Scientist: The target is a GCN5-related N-acetyltransferase from Rhodomicrobium: MTASPHGPFENLRHDLGDALILRPLKPEHAKALGAAMAEIPPWSVVNWSAPSIAASLQREVPALKRFEVLQDGRLAGIVAIQNPFLHGPYLQLFCVLPEFQGRGLGHRLLQWMEDEAHKGGARQLWLCVSTFNTRAEALYRRFGFEQAGLFDKLAIDESDEIFMRKRLF

The starting binder is a nanobody: QVKLEESGGGLVQAGGSLRLSCAASGRTSRIFAMGWFRQTPGKERELVAAILMKLGFTHYADSVKGRFTISRDNAKSTVYLQMNSLKPEDTAVYYCAAVRRFLGYDYWGPGTQVTVSS

Folding the sequences together gives this model.
Amino acid sequence: MTASPHGPFENLRHDLGDALILRPLKPEHAKALGAAMAEIPPWSVVNWSAPSIAASLQREVPALKRFEVLQDGRLAGIVAIQNPFLHGPYLQLFCVLPEFQGRGLGHRLLQWMEDEAHKGGARQLWLCVSTFNTRAEALYRRFGFEQAGLFDKLAIDESDEIFMRKRLF
Amino acid sequence: QVKLEESGGGLVQAGGSLRLSCAASGRTSRIFAMGWFRQTPGKERELVAAILMKLGFTHYADSVKGRFTISRDNAKSTVYLQMNSLKPEDTAVYYCAAVRRFLGYDYWGPGTQVTVSS
Repeated sequence: MTASPHGPFENLRHDLGDALILRPLKPEHAKALGAAMAEIPPWSVVNWSAPSIAASLQREVPALKRFEVLQDGRLAGIVAIQNPFLHGPYLQLFCVLPEFQGRGLGHRLLQWMEDEAHKGGARQLWLCVSTFNTRAEALYRRFGFEQAGLFDKLAIDESDEIFMRKRLF
Repeated sequence: QVKLEESGGGLVQAGGSLRLSCAASGRTSRIFAMGWFRQTPGKERELVAAILMKLGFTHYADSVKGRFTISRDNAKSTVYLQMNSLKPEDTAVYYCAAVRRFLGYDYWGPGTQVTVSS
């Protein structure tokens, strides 16, 4: 029998250094995140409204953990992890707000996901990226994700979703 | 926009088998994955098995690996859970759930009771 007080993605605070903090999403921040996310890809392209995004962030979903990202005490984004998923966690939601883009936060957040997954013994990481979101796809490929499959027209009729995997062992 | 309905639950003796079905209706082309969760009173729902609808990749909880098999019939928008070598600890309400892009498991069926007697 194994008890895991240090289970992956279970800490109430993840300190990534340089004033970058992840902590469980506070419900009162869902509205502000929804408004900001509605204005950036992929949400702006798939036409999700700010209220719909905010509502989705407040919904309890089994095995989904949502973290707000703080940089210098300011809300900088959100990461959501579905774990378990196909023998490793799935990056369900990944957003760095525009003011905080271009600072390498995306890479640091992906490294955090990998480090937590490794602690949990996961063999791989999973995500999807929309084919129109070429900047995000480039980041994921530089981080070592490779295409594992393609979902045609999964979110909207005008684009596809690339299913990607990074093997850890 | 997606509706899920389970069938096939019931009472079975330990060592027996049941086959659960989950039919999806509505805009099923947007479904990324479907899965089965189970829940006993006082506990959170736990993932039992999942399948990516178009790609066919599967996942099983360790507690059911080798005994349960998830499969799909995309033409019928239906997933199945074949449960063999059932044990009393498999007793639970079994829920079918579906994942859309960006939402996680956001569609759920009403659940079907599986009871395994010794």

Where do they meet?

Colleague: Numbering each chain sequentially, the binder's Phe32, Leu52, Leu55 and Phe57 cover a hydrophobic patch around target Phe151 and Phe163. Binder Arg30, Lys54 and Arg101 pair with target Asp157, Asp152 and Glu161, respectively, and binder Phe102 lies by target Pro42, Val46 and Trp48. All structures and effects here come from computational prediction, and real binding may differ.

Scientist: What does F57I+F102L do?

Colleague: It is predicted to impair binding greatly. Phe57 in CDR2 rests against target Leu86, Trp126 and Phe163, whereas isoleucine finds no stable partner. In CDR3, Leu102 keeps target Val46 but loses Pro42, Trp48, Ala155 and the backbone hydrogen bond to Gln92. The smaller side chains may lack the reach of the rings, though either swap could be responsible.

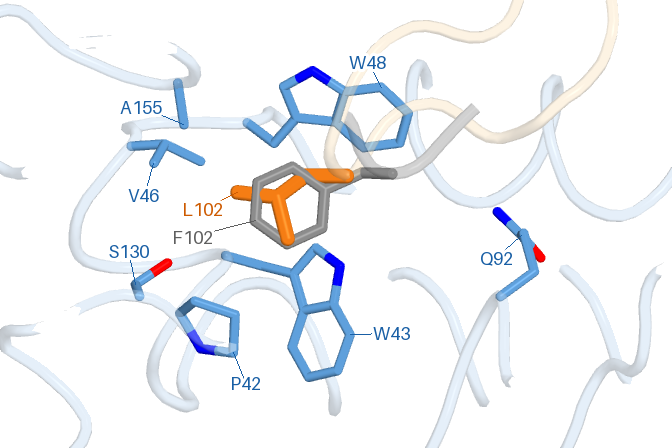
F102L near target Pro42, Val46 and Trp48, with the old side chain gray, the new one orange and target residues blue. Dashes in these pictures mark polar contacts in a single prediction; only those that persist from model to model count as bonds in the text.

Scientist: How about R30V+L55S?

Colleague: This mutant underperforms badly in silico. Arg30 in CDR1 forms a salt bridge with target Asp157, hydrogen-bonds to the Lys153 backbone and touches Ala155 and Ile156. Binder Leu55 covers target Gly149, Phe151 and Phe163. Neither replacement holds a contact, plausibly because valine is short and uncharged and serine offers little hydrophobic surface.

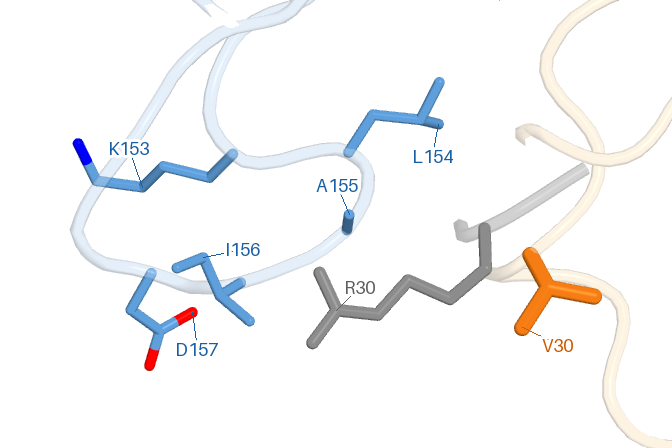
R30V beside the target loop from Lys153 to Asp157.

Scientist: And L52Y+R101F?

Colleague: Binding is predicted to diminish sharply. Leu52 sits against target Phe151 and Phe163, while Arg101 pairs with target Glu161 and hydrogen-bonds to the Cys128 backbone. Phenylalanine's side chain can make neither polar interaction, and tyrosine may crowd the patch. The mutant cannot be placed reliably, so this is inference from the old contacts.

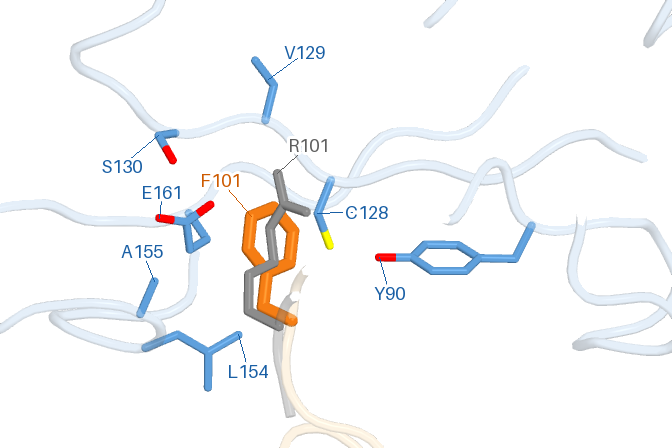
R101F with target Cys128, Leu154 and Glu161.

Scientist: What happens with R30I+R101S?

Colleague: It is predicted to impair binding severely, and its position on the target is uncertain. The swaps remove the arginines that pair with target Asp157 and Glu161 and donate hydrogen bonds to the target backbone. That probably costs anchoring, but their shares cannot be separated.

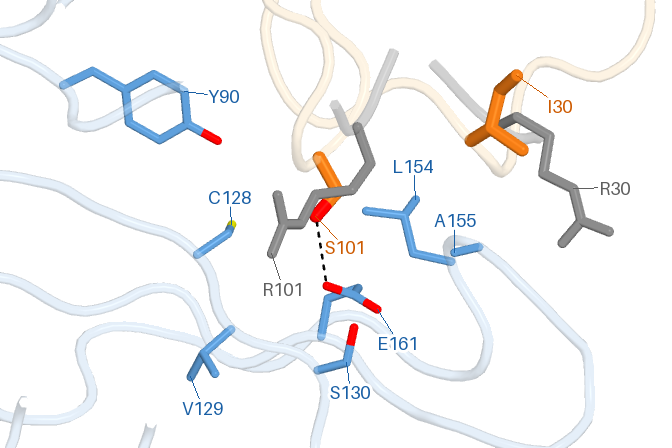
R30I+R101S, shown with target Cys128, Ala155 and Glu161.

Scientist: What about F32P+L52I?

Colleague: It underperforms in silico. Phe32 in CDR1 reaches target Tyr90, Cys128, Phe151 and Leu154, and proline retains only Phe151 and Leu154. Ile52 trades target Phe151 and Phe163 for Leu86. A salt bridge appears between binder Asp106 and target Arg59, but apparently cannot offset the thinner hydrophobic coverage.

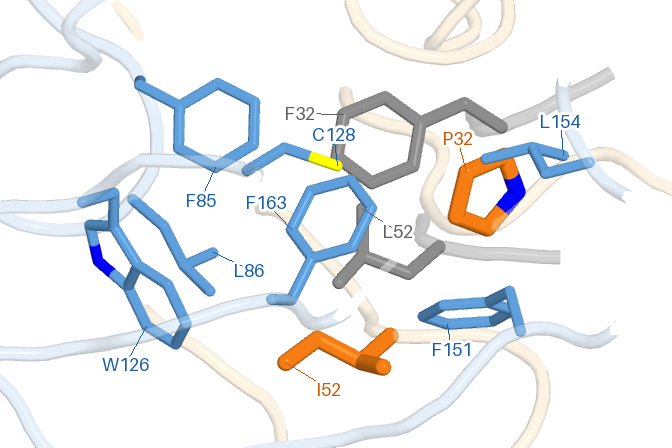
F32P+L52I among target Leu86, Phe151, Leu154 and Phe163.

Scientist: How does L52V+F57L fare?

Colleague: It is predicted to improve binding and becomes the parent sequence. Val52 keeps target Phe151 and Phe163 and adds Leu86. Leu57 holds target Leu86 and Trp126 while giving up Phe163. These smaller hydrophobic residues may let CDR2 settle more comfortably, though neither swap can take the credit alone.

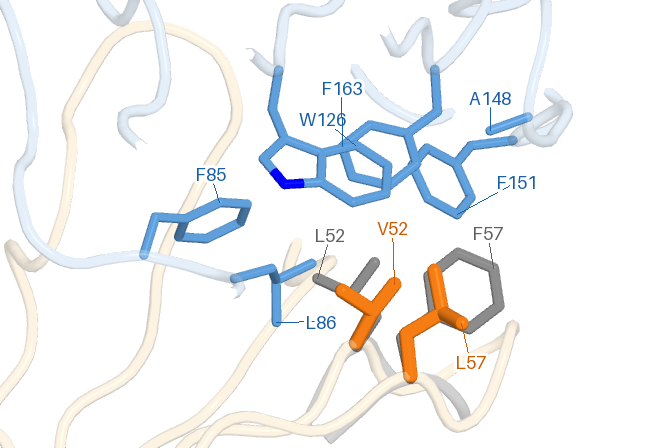
L52V+F57L with target Leu86, Trp126, Phe151 and Phe163.

Scientist: What does V52I do to that parent sequence?

Colleague: It is predicted to diminish binding. Isoleucine keeps target Leu86 and Phe151 and gains Phe85, but loses Phe163. Both side chains are hydrophobic and beta-branched, so the result suggests a snug spot where an extra carbon changes the fit.

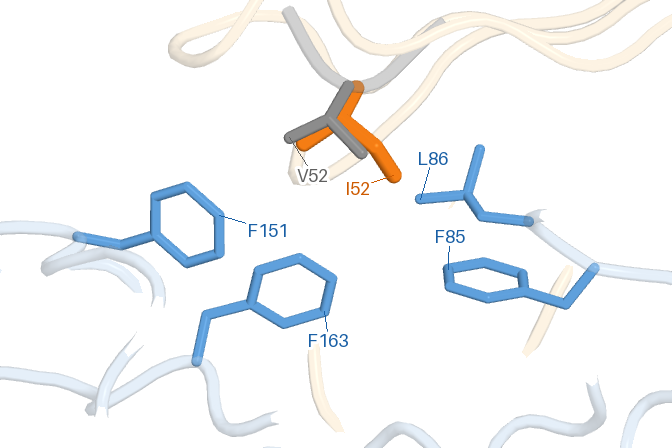
V52I beside target Phe85, Leu86, Phe151 and Phe163.

Scientist: And F32Y+K54S?

Colleague: In silico it underperforms by a wide margin, with no dependable binding geometry. In the parent sequence, Phe32 nestles among target Phe85, Tyr90, Phe151, Leu154 and Phe163, where a hydroxyl may be costly to bury. Serine also cannot reproduce Lys54's salt bridge to target Asp152. Either could explain the result.

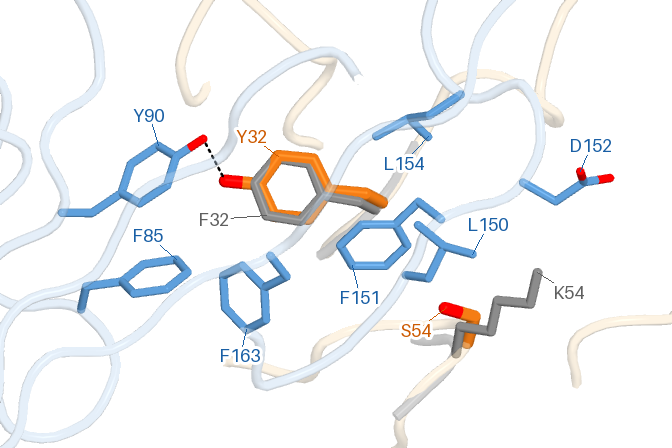
F32Y+K54S with target Phe85, Tyr90, Phe151 and Asp152.

Scientist: What comes of G104Y+Y105N?

Colleague: The pair is predicted to impair binding strongly. Gly104 only grazes target Gln82 and Gln92, and tyrosine there reaches Val61, Leu64 and Gln92. However, Asn105 loses Tyr105's contact with target Gln82, and CDR2 shifts, with Val52 leaving target Leu86 and Leu57 leaving target Trp126. Added bulk in one loop may unseat another.

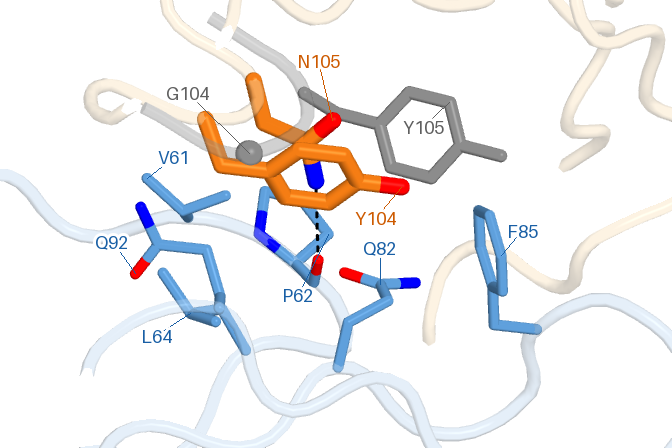
G104Y+Y105N near target Val61, Leu64, Gln82 and Gln92.

Scientist: How about F32Y+R101K?

Colleague: Binding is predicted to diminish greatly, and no trustworthy complex emerges. Lysine keeps the charge but lacks arginine's broad guanidinium group, which may be needed to engage target Glu161 and the Cys128 backbone together. Tyr32 again brings a hydroxyl to the hydrophobic patch, so lysine cannot be blamed alone.

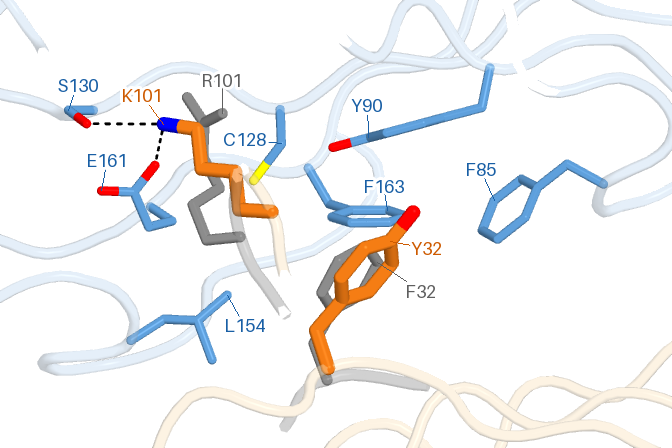
F32Y+R101K with target Tyr90, Cys128 and Glu161.

Scientist: What does D106G do?

Colleague: It outperforms the parent sequence in silico and is carried forward. Asp106 in CDR3 only brushes target Arg59 despite their opposite charges, whereas Gly106 hydrogen-bonds to that arginine through its backbone. Glycine's flexibility may let the loop turn to make this bond.

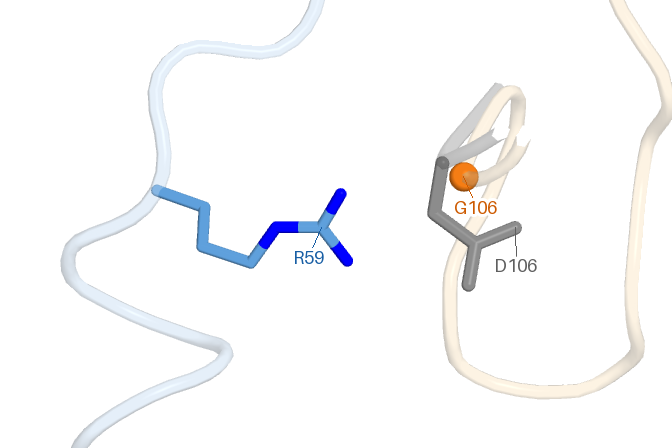
D106G beside target Arg59.

Scientist: And Y105R?

Colleague: That swap is predicted to impair binding heavily. Tyr105 lies against target Gln82, but arginine ends up against target Arg59, where the positive charges probably repel. Binder His59 also loses its hydrogen bond to the target Phe85 backbone, and contacts gained by binder Phe32 and Leu57 do not appear to compensate.

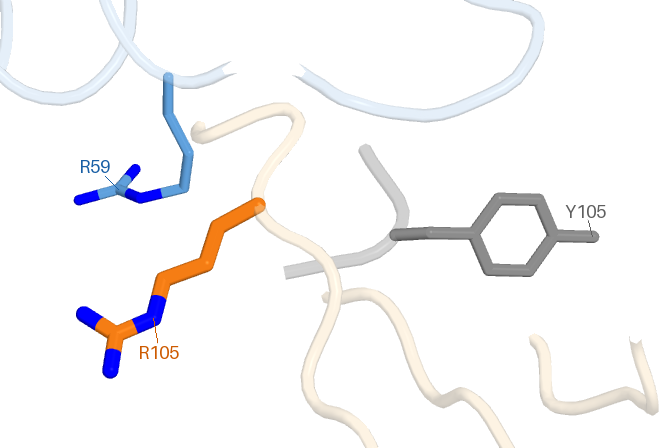
Y105R near target Arg59, with the old binder overlaid on the new pose.

Scientist: What happens with R30D+R101I?

Colleague: This mutant greatly underperforms in silico. Asp30 merely skims target Leu154, losing the bonds to Asp157 and the Lys153 backbone. Ile101 still touches target Cys128, Leu154 and Glu161, but without the salt bridge or hydrogen bond. This acidic region seems to need charge pairing as well as filled space.

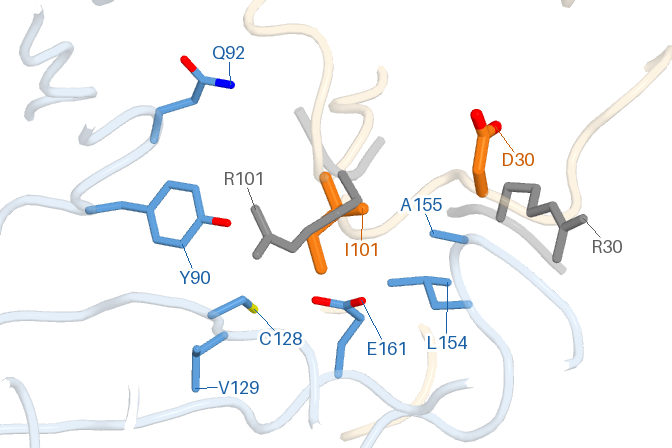
R30D+R101I with target Cys128, Leu154 and Glu161.

Scientist: How does F102W+Y105R fare?

Colleague: It is predicted to diminish binding steeply, leaving the placement too uncertain to read new contacts. Tryptophan may be too large for Phe102's niche by target Pro42, Val46 and Trp48. But Y105R, which gives up target Gln82, is already very damaging alone, so tryptophan's own effect is unknown.

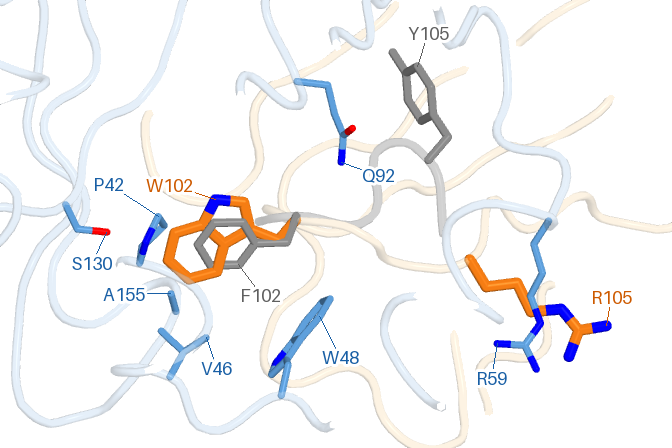
F102W+Y105R with target Pro42, Val46, Trp48 and Arg59.

Scientist: What about K54R+V99Q?

Colleague: It is predicted to boost binding and becomes the parent sequence. Arg54 keeps lysine's contact with target Phe151 and salt bridge to Asp152, and adds a hydrogen bond to the Asp152 backbone. Val99 hardly reaches target Gln82, while Gln99 hydrogen-bonds to it. Binder Phe32 also gains target Cys128 and Phe163. Both swaps plausibly help by matching nearby polar groups, though neither is tested alone.

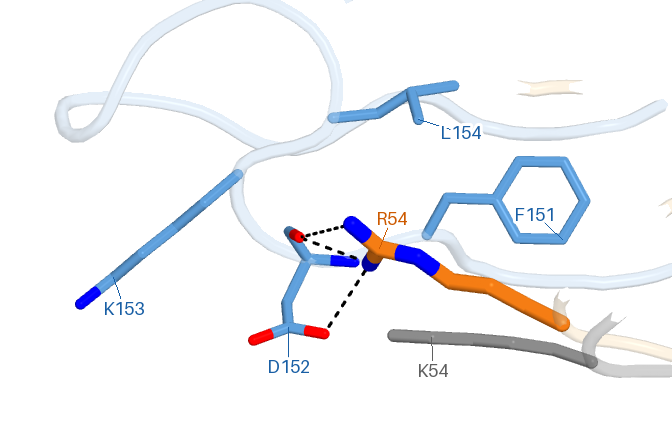
K54R beside target Phe151 and Asp152.

Scientist: Which design is best overall?

Colleague: The one carrying L52V+K54R+F57L+V99Q+D106G, which far outperforms the start in silico and has a confidently predicted interface. Its sequence is: QVKLEESGGGLVQAGGSLRLSCAASGRTSRIFAMGWFRQTPGKERELVAAIVMRLGLTHYADSVKGRFTISRDNAKSTVYLQMNSLKPEDTAVYYCAAQRRFLGYGYWGPGTQVTVSS

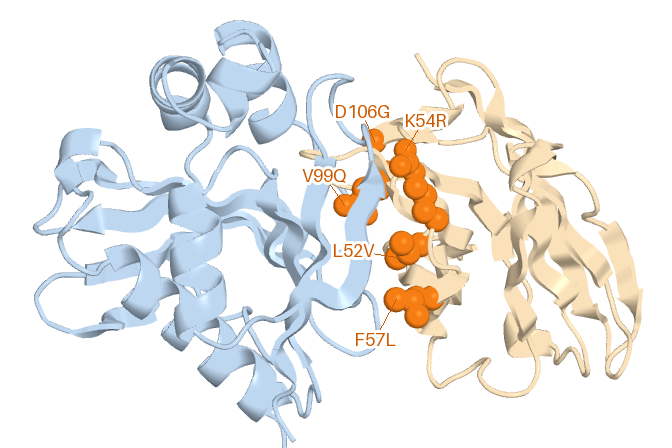
The whole final complex, with the target pale blue, the binder pale orange and side chains that differ from the start as orange spheres.

Scientist: So what does this target want from a binder?

Colleague: The predictions favor a closely fitted hydrophobic center with positive partners for the nearby acids. Binder Phe32 and aliphatic residues at 52, 55 and 57 cover the patch around target Leu86, Phe151 and Phe163, with valine preferred to isoleucine at 52. Arginines at 30, 54 and 101 each combine a salt bridge with a hydrogen bond to the target backbone. Binder His59 holds the target loop from Pro84 to His87, and Phe102 meets target Pro42 and Val46. Gln99 and Tyr105 suit target Gln82, and Gly106 offers its backbone to target Arg59.

They disfavor positive charge at binder position 105. On the less direct evidence of paired swaps, they also disfavor replacing Arg30 or Arg101, putting tyrosine or proline at 32, shrinking Leu55 to serine, and adding bulk at 104.